Scientist: A helix of this target, an antitoxin Xre/MbcA/ParS toxin-binding domain-containing protein from Alcanivorax, presents an aspartate to our nanobody.

Target: MYPETSLNEGLMAGANKPQPTKRIATALAADVLGSPENAKAWLNTPNAALGSKKPADLLSTQAGTNQVCSVLYAIQYGGAV

Starting nanobody: QVKLEESGGGLVQAGGSLRLSCAASGSTFIFDIMGWFRQAPGKEREFVADIGRIRGFAYYADSVKGRFTIYRDNYKNTVYLQMNSLKPEDTAVYYCNAFDVRLLRNYWGQGTQVTVSS

Predicted complex (target, then binder):
């Protein structure tokens, strides 16, 4: 959220983005799914929770990256409940 | 109000070593991914290393492989970067990063300066 701080523009908003990056989604997949190899396979396999799209194909947009991370969250925590 | 606080930066001669630390406070949540990025003057912020919570897989930028080691202590909610064989090209502000998958949120520290003199 950006005030129109008249005095100090030039704030580096990009450097402090709160949303996940493609790097983070990839790292999260390996951690959640048990190995980098499992993550690679999962990312390249159409997934019903993602409308039968490959998770890797969704990482080209912020919205897609958010969706991939949300599915990984559900895998991580949904099974425990 | 999550706060990430980096420490361990400073001035060091080429070939030397530094260890960066980043402690997370303001939350009891153990972040899913923690890591380090860096930004040299006039350049974009670039990935250095990150590490996962559960399995601890570490990933490195090609430019630092074999010289830097990332590790974390989940009990202390702290991530570390051991930097060996430092080069002038490693001179940058190093930023701590932590990701909470439940909130889909990255947190960033304020940065710590590392300066490597030739």
């Amino acid at each position: 959220m950006y005030p129109e701080t008249s005095l100090n523009e030039g704030l580096m908003a990009g450097a402090n983005k709160p949303q996940p990056t493609k790097r983070i989604a990839t790292a999260l997949a390996a951690d959640v799914l048990g190995s980098p190899e499992n993550a690679k396979a999962w990312l390249n396999t159409p997934n019903a929770a993602l409308g039968s799209k490959k998770p890797a194909d969704l990482l080209s947009t912020q919205a897609g990256t958010n969706q991939v991370c949300s599915v990984l969250y559900a895998i991580q925590y949904g099974g425990a409940v | 109000q999550v706060k990430l606080e980096e420490s361990g930066g400073g001035l060091v001669q080429a070939g030397g070593s530094l260890r960066l630390s980043c402690a997370a406070s303001g939350s009891t949540f153990i972040f899913d991914i923690m890591g380090w990025f860096r930004q040299a003057p006039g350049k974009e912020r670039e990935f250095v290393a990150d590490i996962g919570r559960i399995r601890g897989f570490a990933y490195y930028a090609d430019s630092v492989k074999g010289r830097f080691t990332i590790y974390r202590d989940n009990y202390k909610n702290t991530v570390y970067l051991q930097m060996n064989s430092l080069k002038p090209e490693d001179t940058a502000v190093y930023y701590c990063n932590a990701f909470d998958v439940r909130l889909l949120r990255n947190y960033w520290g304020q940065g710590t300066q590392v300066t490597v003199s030739s």

Colleague: That is target D31, numbering each chain sequentially, and it hydrogen-bonds to the binder's CDR2 backbone. All structures and outcomes here are model predictions, so experiments might disagree.

Scientist: What happens when the binder takes D to Y at position 32, F to W at 99 and N to L at 106?

Colleague: That variant ranks far worse, with no reliable pose. Binder F99 originally sits against target P20, I24 and C69, where tryptophan may be too bulky, but any of these mutations could be responsible.

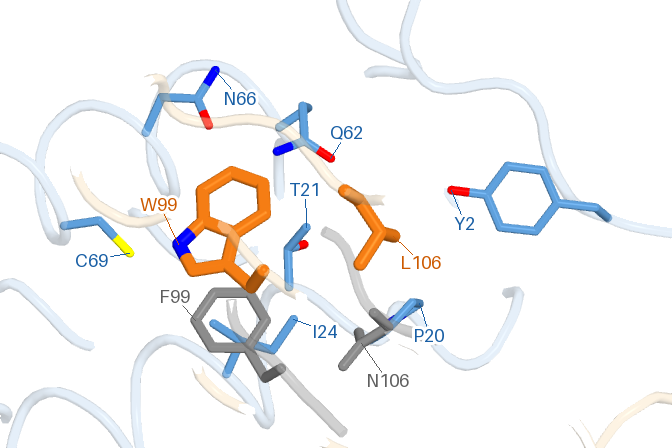
F to W at 99 and N to L at 106 near target P20, I24 and C69, with old side chains gray, new ones orange and target residues blue. Throughout, dashed lines are the polar contacts of just the one model drawn; a bond that most other predictions lack is treated as absent in the text.

Scientist: And F to N at 57, V to I at 101 and N to F at 106?

Colleague: The modelled interaction gets weaker. The pose moves, and binder N57 trades packing on target A30 and G34 through P36 for a hydrogen bond to A30's backbone. New CDR3 contacts with target L72 and I24 apparently don't compensate.

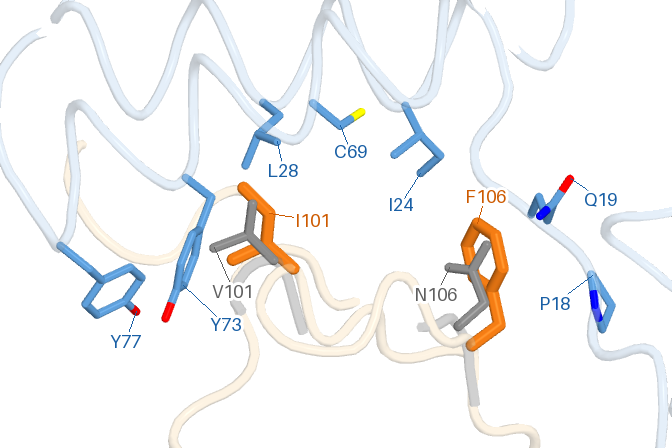
N to F at 106 and V to I at 101, with target P18, I24, L28 and Y73.

Scientist: F to L at 29, with L to G at 104?

Colleague: It scores below the incumbent, still the starting design. Neither residue at 29 holds a contact, so the likelier cost is glycine losing the leucine's packing on target N66.

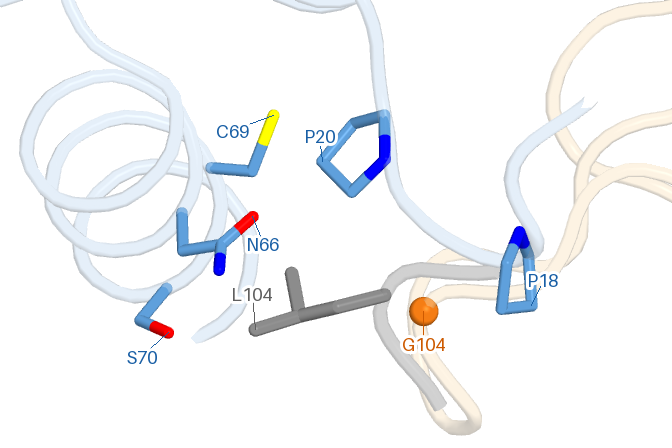
L to G at 104, with target P20 and N66.

Scientist: What about D to E at 50, G to D at 52 and R to Y at 53, all in CDR2?

Colleague: It is predicted to bind far worse, and its placement is uncertain. Binder D50's salt bridge with target R23 may need the shorter side chain, and an acid at 52 could repel target D31.

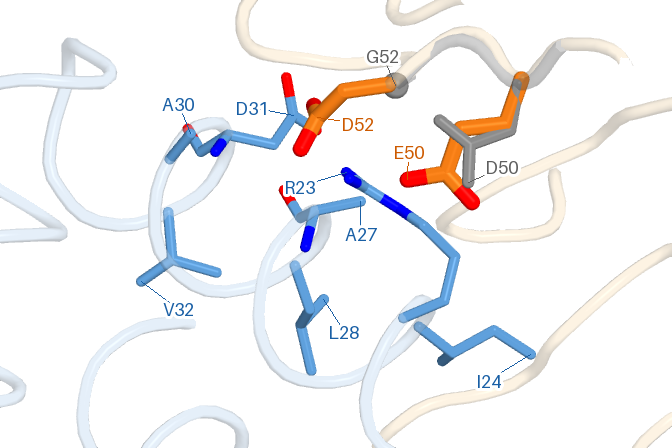
D to E at 50 and G to D at 52, overlaid on the earlier pose, with target R23 and D31.

Scientist: R to Y at 55 and L to Y at 104?

Colleague: Predicted affinity decreases. Binder Y55 keeps the backbone bond to target D31, and Y104 adds a hydrogen bond to target N66. The pose shifts, but the contacts don't explain the loss.

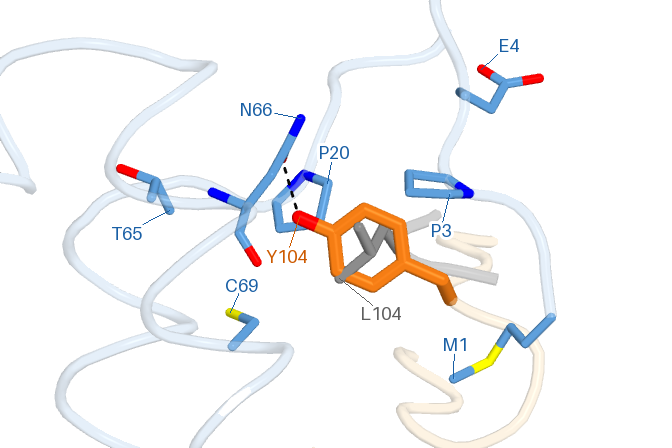
L to Y at 104, with target N66 and C69.

Scientist: Suppose R to Y at 55 comes with V to D at 101 and L to I at 104?

Colleague: This ranks worse, with an altered pose. Binder I104 reaches target P20 and C69, but D101 loses valine's contacts with target C69 and Y73. A charge probably suits that hydrophobic patch poorly.

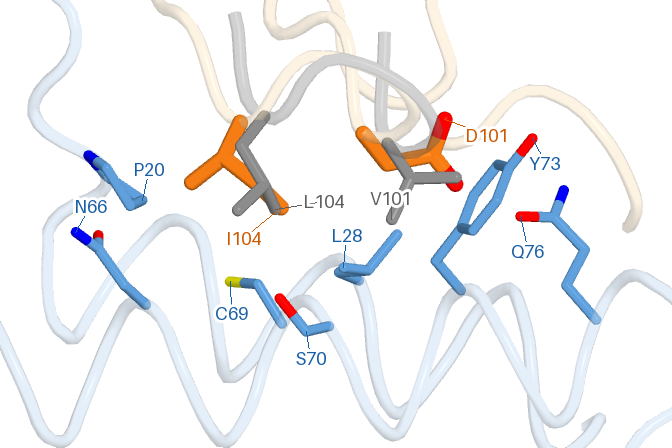
L to I at 104 and V to D at 101, with target L28, C69 and Y73.

Scientist: R to H at 53 and I to H at 54?

Colleague: The ranking is essentially unchanged. Both backbones still bond to target D31, while the hydrogen bond to target Y77 passes from binder position 53 to 54, plausibly an even exchange.

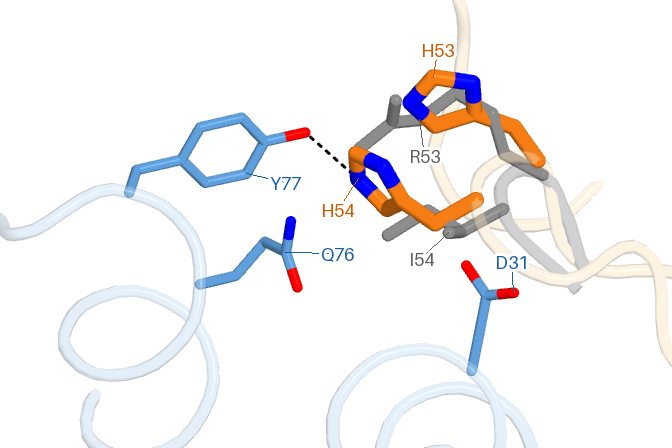
Histidine mutations at 53 and 54, with target D31, Q76 and Y77.

Scientist: How about G to T at 52 with I to L at 54?

Colleague: The modelled interaction gets stronger, making this the incumbent. Glycine only grazes target D31, whereas threonine hydrogen-bonds to it and packs on target A27. Leucine repeats isoleucine's contacts, so the small polar threonine probably accounts for the gain.

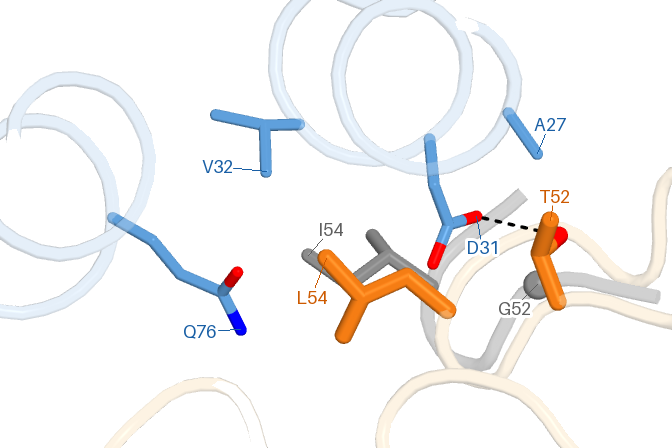
G to T at 52 and I to L at 54, with target A27, D31 and Q76.

Scientist: From there, F to R at 29, I to T at 33 and F to H at 57?

Colleague: The variant is predicted to bind worse. Binder I33 covers target I24, A27 and L28, which threonine fails to hold, and H57 retains only target A30. Both losses suggest these surfaces prefer hydrophobic partners.

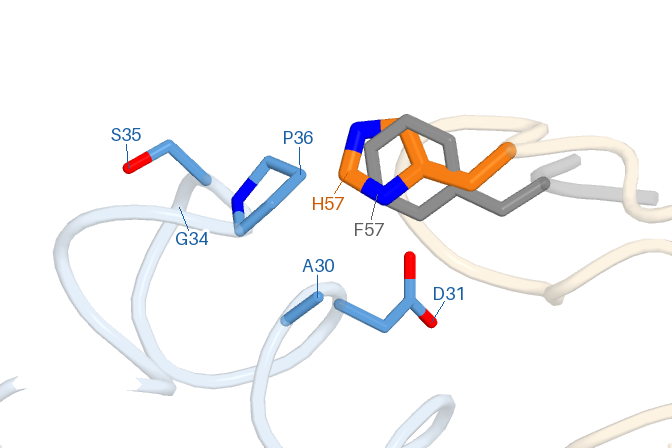
F to H at 57, with target A30, G34 and P36.

Scientist: V to A at 101 and N to V at 106, in CDR3?

Colleague: It scores above the incumbent and replaces it. Binder V106 swaps a hydrogen bond to target Q19's backbone for packing on Q19 and a backbone pairing with target P18. A101 keeps only target L28, but binder F99 and L104 now reach target C69, perhaps because alanine leaves room.

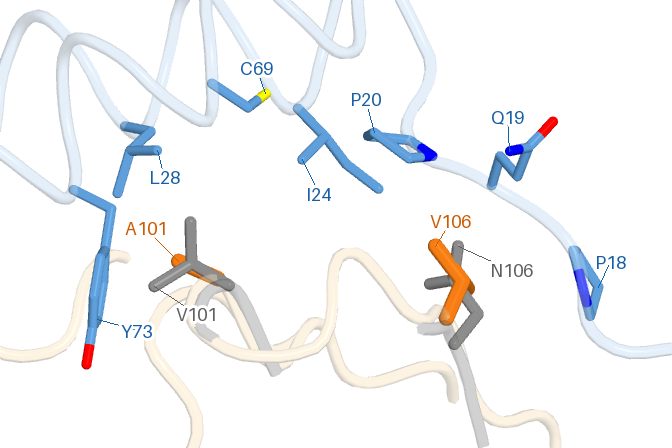
N to V at 106 and V to A at 101, with target P18, Q19, L28 and C69.

Scientist: T to Y at 52 and L to R at 54?

Colleague: Predicted affinity decreases sharply, and no dependable pose emerges. Binder T52 fits against target A27 and D31, where a ring may lack space, though this variant cannot separate the two mutations.

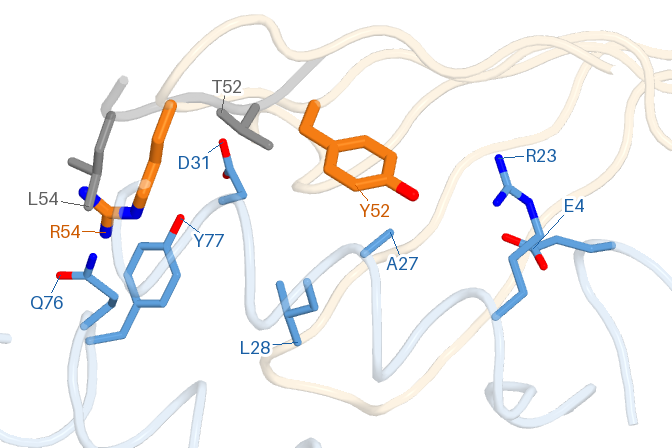
T to Y at 52 and L to R at 54, with target A27, D31 and Q76.

Scientist: D to G at 32, L to H at 54 and F to Y at 57?

Colleague: It scores about level with the incumbent. Binder H54 and Y57 add hydrogen bonds to target Q76 and G34's backbone, respectively. Those gains may be offset as position 32 leaves target L28 and binder R53 releases target Y77.

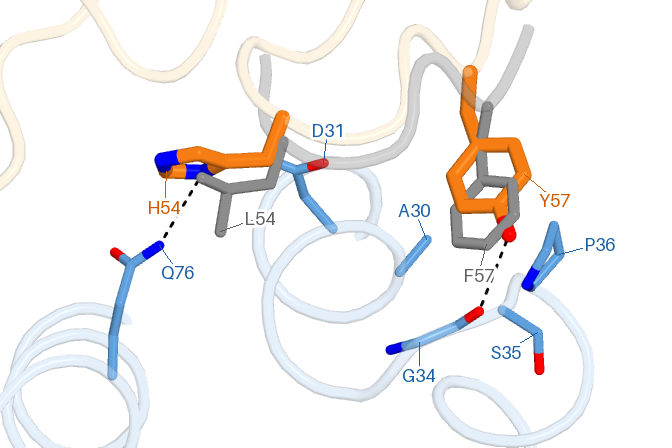
F to Y at 57 and L to H at 54, with target D31, G34 and Q76.

Scientist: F to I at 57 with R to Q at 105?

Colleague: Predicted affinity holds roughly steady. Isoleucine covers less than phenylalanine but keeps target A30 and P36, suggesting a ring is optional. Binder Q105 picks up target K17.

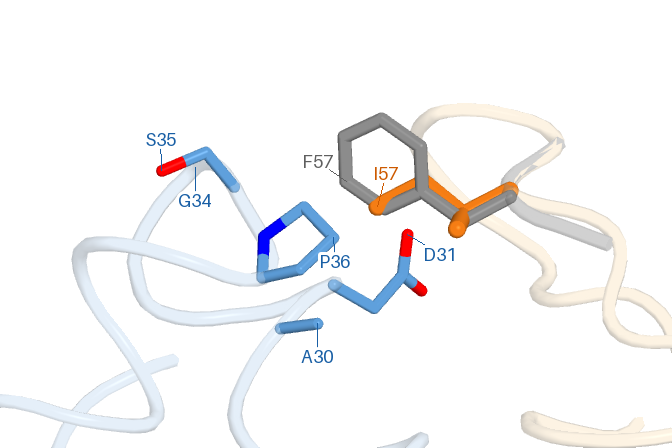
F to I at 57, with target A30 and P36.

Scientist: T to R at 52, R to Y at 55 and R to I at 105?

Colleague: That ranks far worse, without a trustworthy pose. Arginine could complement target D31's charge, but at 52 it may crowd the helix that threonine fits against. Binder Y55 is also suspect, having appeared only in weaker-scoring variants.

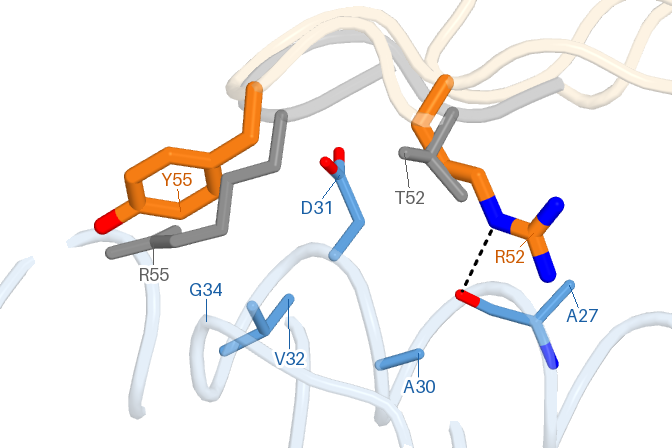
R to Y at 55 and T to R at 52, with target A27, D31 and G34.

Scientist: And T to G at 52, L to R at 54 and F to I at 57?

Colleague: This is predicted to bind better and becomes the incumbent. Threonine's hydrogen bond disappears, but binder R54 adds a salt bridge with target D31 and a hydrogen bond to target Q76, while I57 still rests on target A30 and P36. Arginine plausibly drives the gain, which points to Y52 as the problem in the earlier R54 variant.

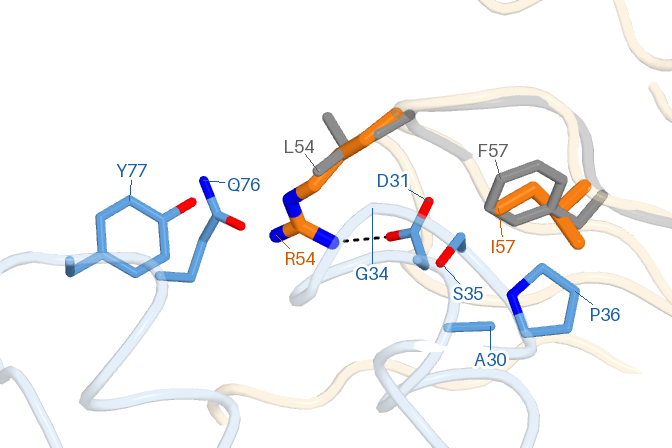
F to I at 57 and L to R at 54, with target D31, P36 and Q76.

Scientist: Y to A at 59, L to I at 104 and V to Y at 106?

Colleague: The modelled interaction gets much weaker. Alanine gives up nearly all the tyrosine's packing on target R23 and A30. Binder I104 keeps leucine's contacts, but Y106 abandons target P18 for T21 and Q62. The pose shifts and binder R54's salt bridge breaks, so the damage seems to spread beyond the mutations.

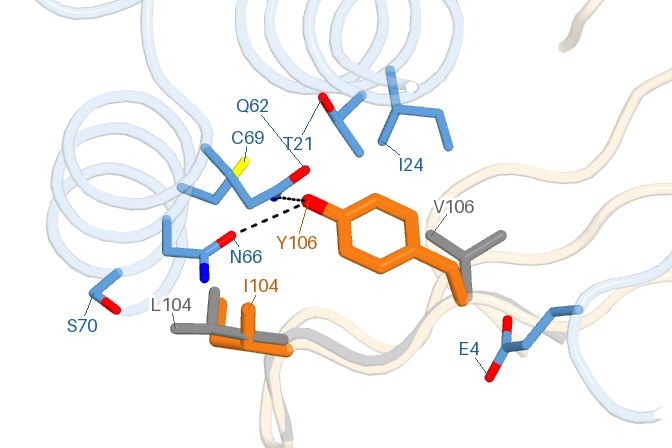
V to Y at 106 and L to I at 104, with the old binder overlaid on the new pose beside target T21, Q62 and N66.

Scientist: Which design is best overall?

Colleague: The incumbent, carrying I to R at 54, F to I at 57, V to A at 101 and N to V at 106, with glycine restored at 52. It ranks far better than the start, with a confidently predicted interface.

Final nanobody: QVKLEESGGGLVQAGGSLRLSCAASGSTFIFDIMGWFRQAPGKEREFVADIGRRRGIAYYADSVKGRFTIYRDNYKNTVYLQMNSLKPEDTAVYYCNAFDARLLRVYWGQGTQVTVSS

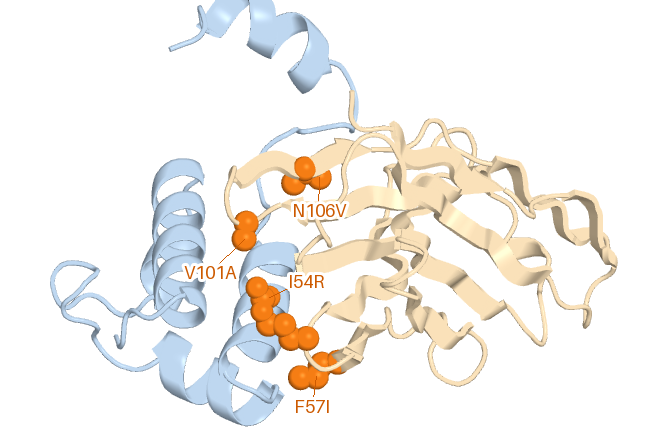
The final complex, with the target pale blue, the binder pale orange and side chains differing from the start as orange spheres.

Scientist: So what does this target want from a binder?

Colleague: The predictions favor surrounding target D31 with backbone hydrogen bonds from binder positions 53 to 55, plus an arginine at 54 that also reaches target Q76. Binder D50 and Y59 hold target R23. Hydrophobic side chains do much of the rest: binder I33 on target A27 and L28, isoleucine or an aromatic such as phenylalanine at 57 on target A30 and P36, and binder F99 and L104 around target C69. Small A101 and V106 suit CDR3, with V106 pairing with target P18's backbone.

Since mutations come in groups, the cautions are inferences: avoid anything beyond glycine or threonine at 52, tyrosine at 55, charge at 101, rings at 106, and stripping away the packing at 33, 57, 59 or 104.